The target is a RING-type E3 ubiquitin transferase from Syncephalis pseudoplumigaleata, possibly just one domain of it: MTSSAGAADAHNQADSHKRRGNELYTAQRYEDAIREYSTAIIQNPRVIAYYTNRALCYQKLEAYAAMEQDCRRAIEIDQHSGK

The starting design is a 94-residue minibinder: DEEERRRRRERRQRRAIRILILLIRRLVRRARQNPENRRENISIIKNLLGIVRNLIANSGFSKKVKRKLRRFLIRVGREVKELEKEEEAFLDDD

Predicted starting complex, target first:
């Protein structure tokens, strides 16, 4: 049951949720895609792509305030990562 | 009431455009510097460029500012194409 792989397992799980979100986005199921990207963010909160993908969903829903928040978060992550 | 809603929407769109441009500039730099994520970053940049282009028309920016924004989008599009060509040129093992 338990795994000692830790961070690598969490990153794989987060990327899996991102890929599922991408499939839902392509199917135009934007609210469902947002849930998957949000789960990816919980598991790995410093990945710019999760926030930019969620922002695209918010743009499709015309939720511009939420889109703006995600864009700001992506910028903040980039500023602090440097690399 | 309707006019107030329209002007508030325009202000939000202008603010969103400014933030998106900042993000696009950073992602172009990241795509240039980090080949491992280049394709994903390019895909994101292309989507963001489309969003900005669609928002400009109803943004309430002046004609002069809209022209500068459209020129910026064209320049970024060219940089993205150059990055794609460079990646394809170095895939001669295919």
């Amino acid at each position: 049951m338990t795994s000692s792989a830790g961070a690598a397992d969490a990153h794989n799980q987060a990327d899996s949720h991102k890929r599922r979100g991408n499939e839902l986005y392509t199917a135009q199921r934007y609210e469902d895609a947002i849930r998957e990207y949000s789960t990816a963010i919980i598991q790995n909160p410093r990945v710019i792509a999760y926030y930019t993908n969620r922002a695209l969903c918010y743009q499709k829903l015309e939720a511009y305030a939420a889109m703006e928040q995600d864009c700001r978060r992506a910028i903040e992550i980039d500023q602090h990562s440097g690399k | 009431d309707e006019e107030e809603r329209r002007r508030r929407r325009e202000r939000r769109q202008r603010r969103a455009i400014r933030i998106l441009i900042l993000l696009i500039r950073r992602l172009v730099r990241r795509a240039r510097q980090n080949p491992e994520n280049r394709r994903e970053n390019i895909s994101i940049i292309k989507n963001l460029l489309g969003i900005v282009r669609n928002l400009i028309a109803n943004s309430g920016f002046s004609k002069k500012v809209k022209r500068k924004l459209r020129r910026f989008l064209i320049r970024v599009g060219r940089e993205v194409k150059e990055l794609e060509k460079e990646e394809e040129a170095f895939l001669d093992d295919d």

The site is mostly helical, with nonpolar patches bordered by charged residues. The binder's first helix lays I19 and L23 across the target's C71 and I75. To either side, binder R15 forms a salt bridge with target E68, and binder R26 and R30 pair with target D78. From the second helix, I44, N47, I51 and L55 cover the target's A49, T52, L56, Q59 and Y64.

All structures and outcomes here are computed, not measured. Each variant is made from, and compared with, the best design so far, called the reference.

What happens when L22F and L27F put aromatic rings on the binder's first helix? The pair is predicted to be strongly deleterious. The original leucines only graze the target, L22 at its I75 and L27 at its I48, and with phenylalanines the binder has no reliable placement. The rigid rings may be hard to accommodate, though such light contacts explain little. The starting design remains the reference.

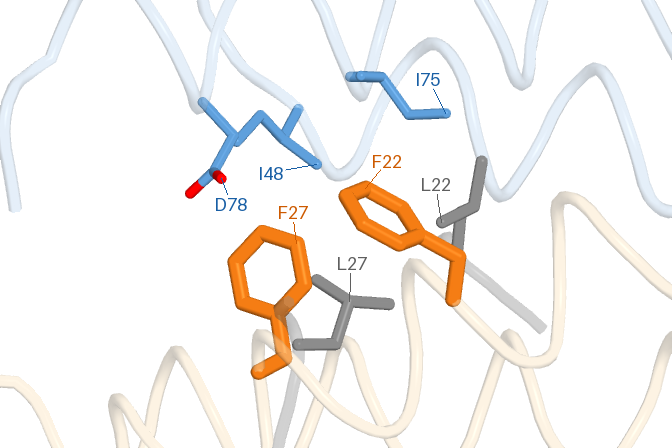
L22F and L27F near target I48, I75 and D78, with old side chains in gray, new ones in orange and target residues in blue. Dashes in these pictures mark polar contacts in a single prediction; the description keeps to bonds found in a majority of the models.

How do N47T and N54G fare on the second helix? This variant scores far above the reference, and both mutations carry forward. Binder N47 rested on target L56, while threonine reaches both T52 and L56, plausibly because its methyl group suits that patch. Binder N54 had no steady partner, and glycine just brushes target Q59. Elsewhere, binder R9 gains contacts with target E62 and Y64, and binder R30 bonds to the backbone of target D78. Neither mutation can take the credit alone.

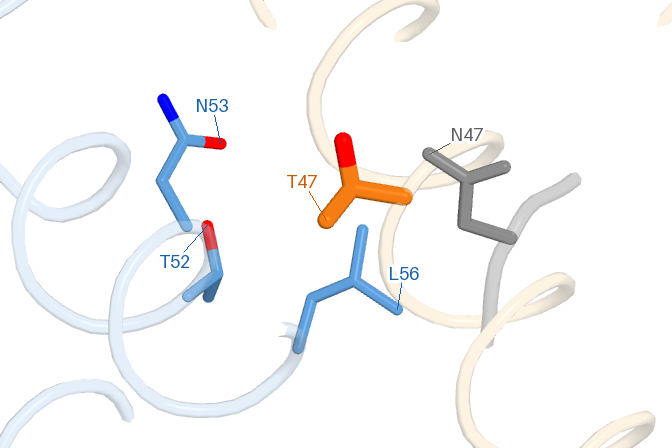
N47T beside target T52, N53 and L56.

What about R26Q with I44S, one on each helix? Together they are expected to hurt, so neither is kept. At binder position 26, a salt bridge to target D78 gives way to hydrogen bonds with D78 and Q79. Binder I44 sat against target I48, A49 and T52, which the small, polar serine hardly reaches. Losing that nonpolar cover is a plausible cost.

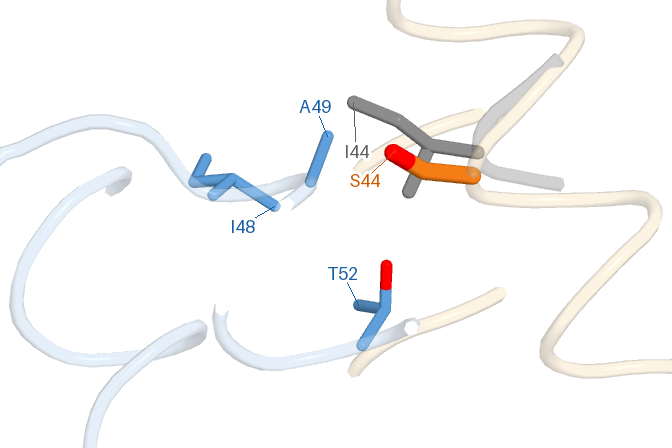
I44S facing target I48, A49 and T52.

Can L20Y and L23G redistribute bulk along the first helix? The result scores far below the reference. Binder L20 touched target C71, and tyrosine spreads over E68, C71, R72 and I75, hydrogen bonding to the E68 backbone. Glycine at binder position 23, however, gives up leucine's packing against target A74 and I75. The binder shifts, and its R9 and Q13 lose their hold on target Y64. A broader footprint at one position need not mean a better interface.

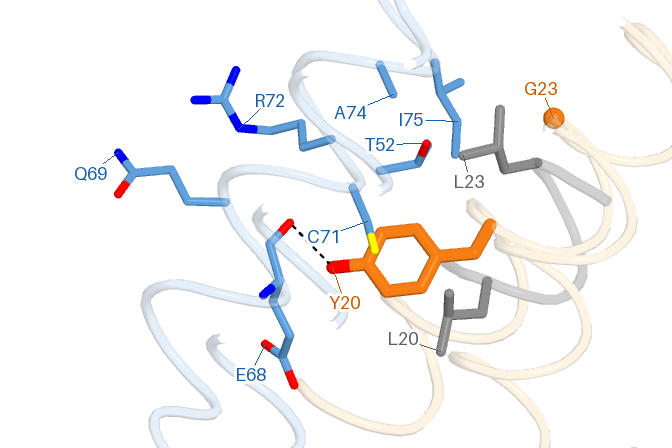
L20Y and L23G among target E68, C71, R72, A74 and I75.

How does the second helix take L48Q and I51F? The combination is predicted to be very harmful. In the reference, binder L48 leans on target T52, and binder I51 nestles among target A55, L56 and Q59. No dependable bound arrangement emerges for the variant. Glutamine may be too polar for its spot, phenylalanine too large, or both.

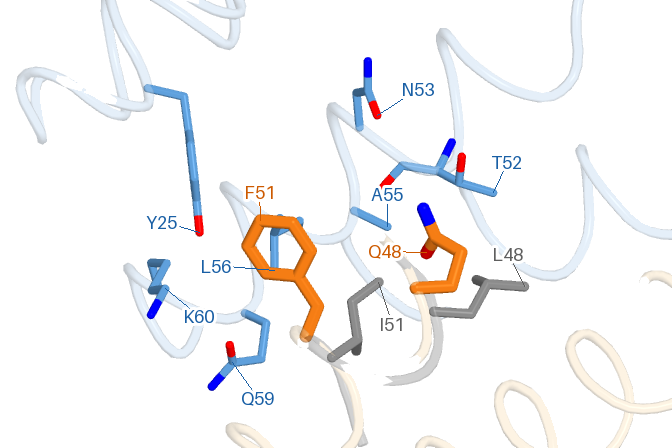
L48Q and I51F, laid onto the reference pose, near target T52, A55, L56 and Q59.

What do Q13N and L27E do? They are expected to hurt badly. Binder Q13 lies against target Y64 and hydrogen bonds to it, whereas the shorter asparagine scarcely reaches. Binder L27 only skimmed target D78, but glutamate puts a negative charge beside that aspartate, where repulsion is likely. The salt bridge from binder R9 to target E62 also disappears.

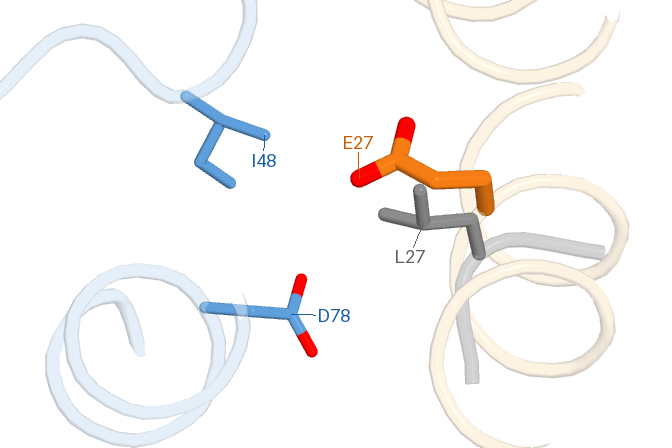
L27E next to target I48 and D78.

Where do L23Q and Q33N leave the design? It scores far below the reference. Binder L23 covered target A74 and I75, while binder Q33 had no lasting contact, and the variant cannot be placed with confidence. A polar amide on that hydrophobic patch is the likelier culprit, although the two mutations are not separated.

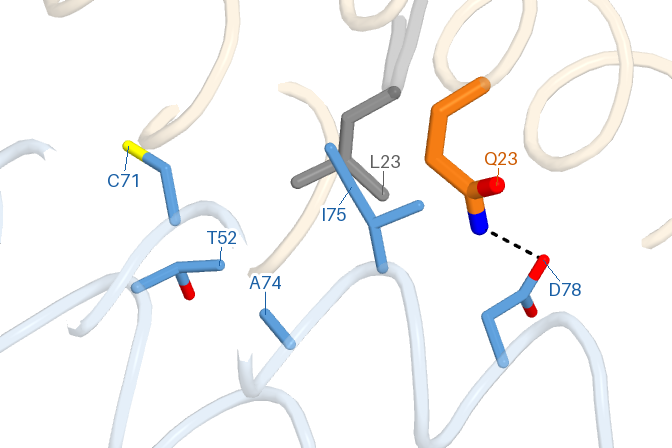
L23Q with target C71, A74 and I75 nearby.

What if R26Q is paired with L20A? This combination is predicted to be beneficial and becomes the reference. Binder Q26 trades the arginine's salt bridge for packing and a hydrogen bond with target D78, and also bonds to the backbone of target I75. Alanine at binder position 20 largely withdraws from target C71, while binder A16 and I51 gain contact with target M67, perhaps because the helices can settle differently. The result points to I44S as the earlier problem, unless L20A is offsetting a cost of R26Q.

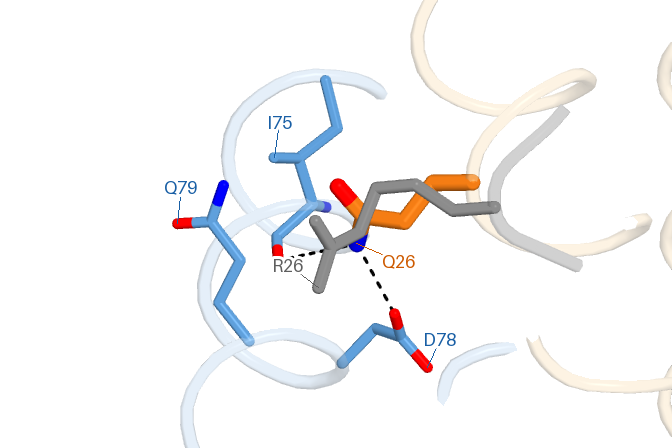
R26Q alongside target I75, D78 and Q79.

Do L27Q and G50Q make a difference? They are predicted to be neutral and are not carried forward. Binder Q27, like the leucine, makes only glancing contact with target D78. Binder Q50 reaches further than glycine, lying on target L56 and hydrogen bonding to target Y25. Losses elsewhere may cancel those gains, including the bond from binder Q26 to target D78 and the bridge from binder R9 to target E62.

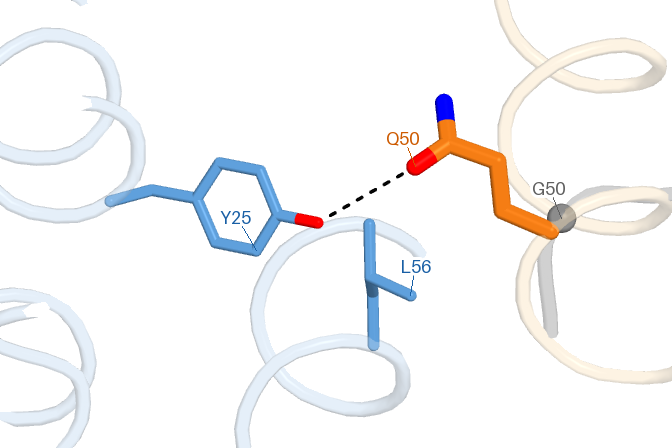
G50Q near target Y25 and L56.

And I19V together with G50K? The pair is predicted to be helpful, and both join the reference. Binder V19 keeps isoleucine's partners, target E68, C71 and R72, with one carbon fewer. Binder K50 rests against target L56, which glycine hardly touched, probably using the nonpolar stem of its side chain. Glutamine also reached L56 without a net gain, so that contact alone may not explain the improvement.

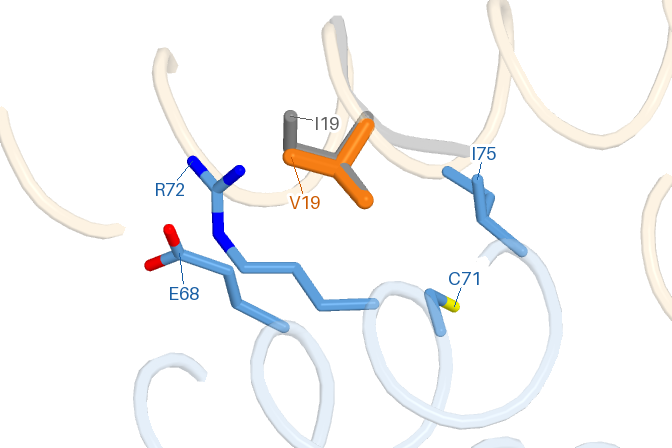
I19V against target E68, C71, R72 and I75.

What follows from R12E and A16L on the first helix? The variant scores far below the reference. Binder position 12 only brushes target Y64 with either charge. Binder A16 fitted against target M67, and leucine extends to Y64 and E68 too, but binder V19, L23 and Q26 each lose a contact further along. The larger side chain may wedge the helix away, and the new glutamate may be unwelcome near the target's acidic E68.

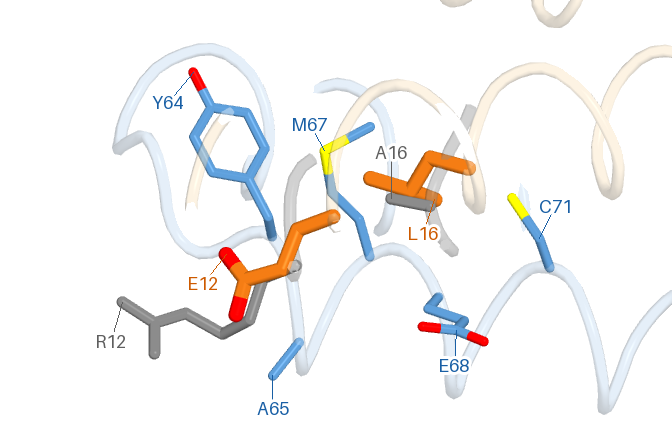
R12E and A16L beside target Y64, A65, M67 and E68.

How do the tryptophans of Q26W and R30W perform? They are predicted to be severely deleterious. Binder Q26 hydrogen bonds to target D78 and the I75 backbone, while binder R30 forms a salt bridge with D78 and bonds to the backbones of target D78 and K83. With both replaced, no convincing complex is found. Bulky indole rings probably cannot reproduce this polar network.

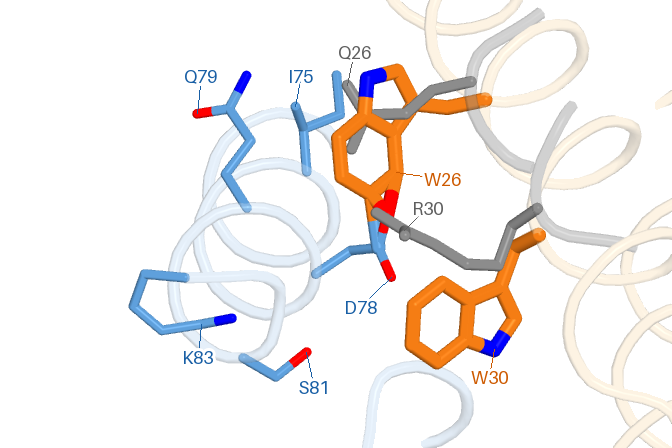
Q26W and R30W around target I75, D78, Q79 and K83.

What is the effect of L23I with R30Y? This pair is expected to hurt greatly. Binder L23 sat on target C71, A74 and I75, and the variant's position on the target is uncertain. Isoleucine is similarly hydrophobic but branches closer to the backbone, which could spoil the fit. Tyrosine, meanwhile, removes the charge that paired with target D78. Either could be responsible.

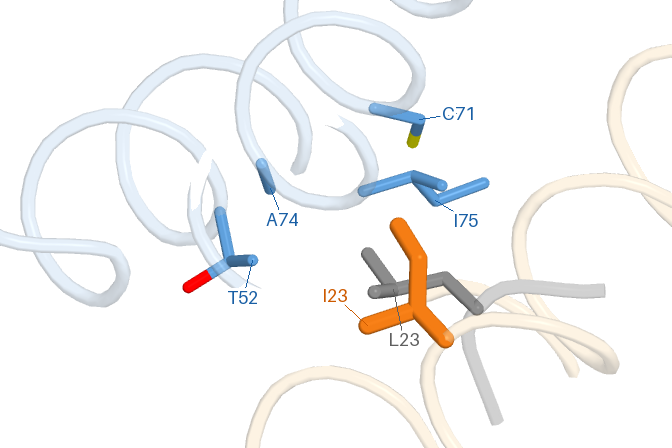
L23I near target T52, C71, A74 and I75.

How do R30H and I51T compare with the reference? They score below it. Binder H30 still hydrogen bonds to target D78, but lacks arginine's salt bridge and its reach to target K83. Binder T51 keeps target L56 and Q59 while letting go of A55 and M67. Each smaller residue seems to do only part of its predecessor's job.

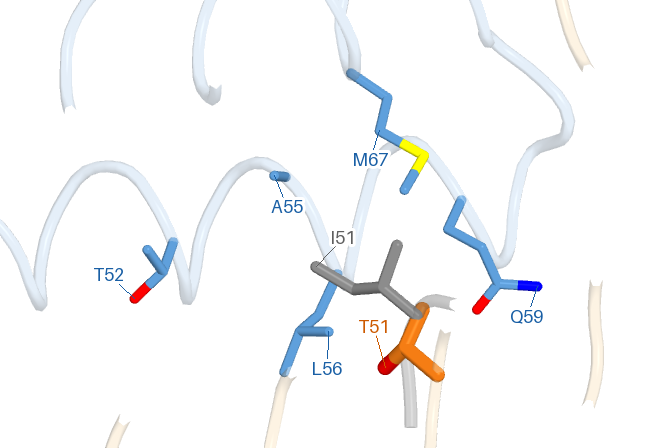
I51T among target A55, L56, Q59 and M67.

What comes of combining Q26W with I51Q? The outcome is predicted to be highly harmful. The mutations remove the glutamine that bonded to target I75 and D78, and put an amide where isoleucine met target A55, L56, Q59 and M67. There is no trustworthy pose to inspect. Both variants containing Q26W fare badly, but so far as position 51 goes, every replacement has also come with a decline, so the blame stays unresolved.

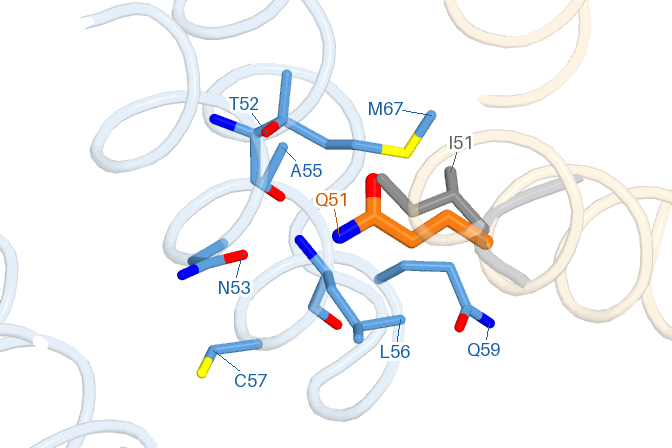
I51Q, laid onto the reference pose, near target A55, L56, Q59 and M67.

What happens when R9V and R15H replace arginines early in the first helix? The change is predicted to be harmless, with no gain either, so the reference stands. Binder V9 loses the salt bridge to target E62 and only grazes target Y64. Binder H15 likewise loses the bridge to target E68. These charge pairs may be exposed enough to water that they contribute little.

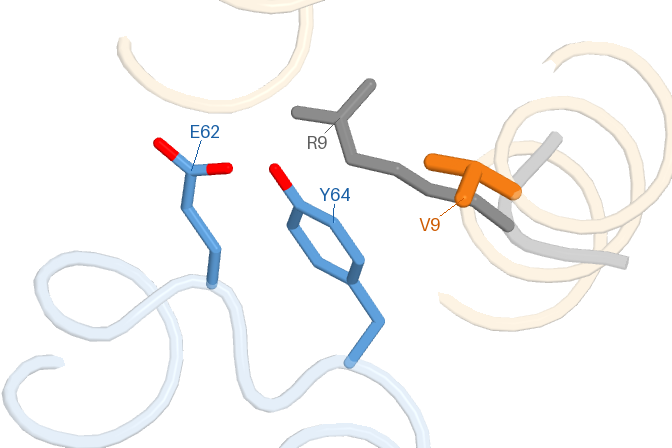
R9V beside target E62 and Y64.

The best design overall carries I19V, L20A, R26Q, N47T, G50K and N54G. It scores far above the start, and its interface is predicted with confidence.

Its sequence is: DEEERRRRRERRQRRAIRVAILLIRQLVRRARQNPENRRENISIIKTLLKIVRGLIANSGFSKKVKRKLRRFLIRVGREVKELEKEEEAFLDDD

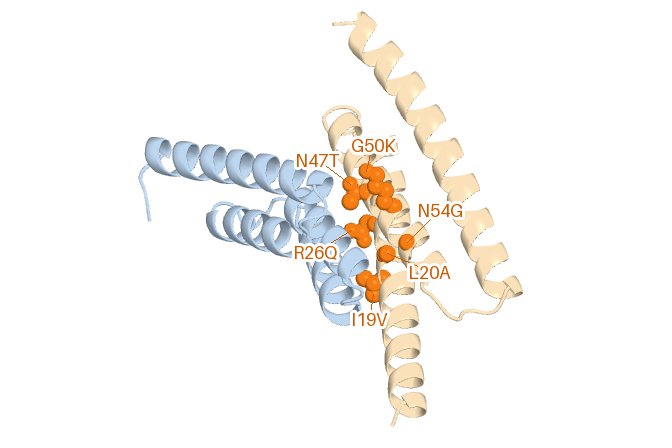
The final complex, with the target in pale blue, the binder in pale orange and side chains that differ from the start as orange spheres.

For this target, the predictions favor a nonpolar center built from moderately sized side chains. On the binder's first helix, that means leucine at 23 over target C71, A74 and I75, valine or isoleucine at 19, and small residues at 16 and 20. On the second, it means isoleucine at 44 against target I48, A49 and T52, leucine at 48 on target T52, and isoleucine at 51 between target A55, L56, Q59 and M67. Binder T47, K50 and G54 complete that face, though each arrived with another mutation.

At the edge, the predictions favor polar partners for target D78 and the nearby backbone, with glutamine at binder position 26 and arginine at 30, along with binder Q13 reaching target Y64. The salt bridges from binder positions 9 and 15 look dispensable. The changes to avoid, all judged from paired mutations, are aromatic rings crowded into the interface, polar or tiny replacements for the central leucines and isoleucines, extra bulk at binder position 16, and negative charge beside the target's D78.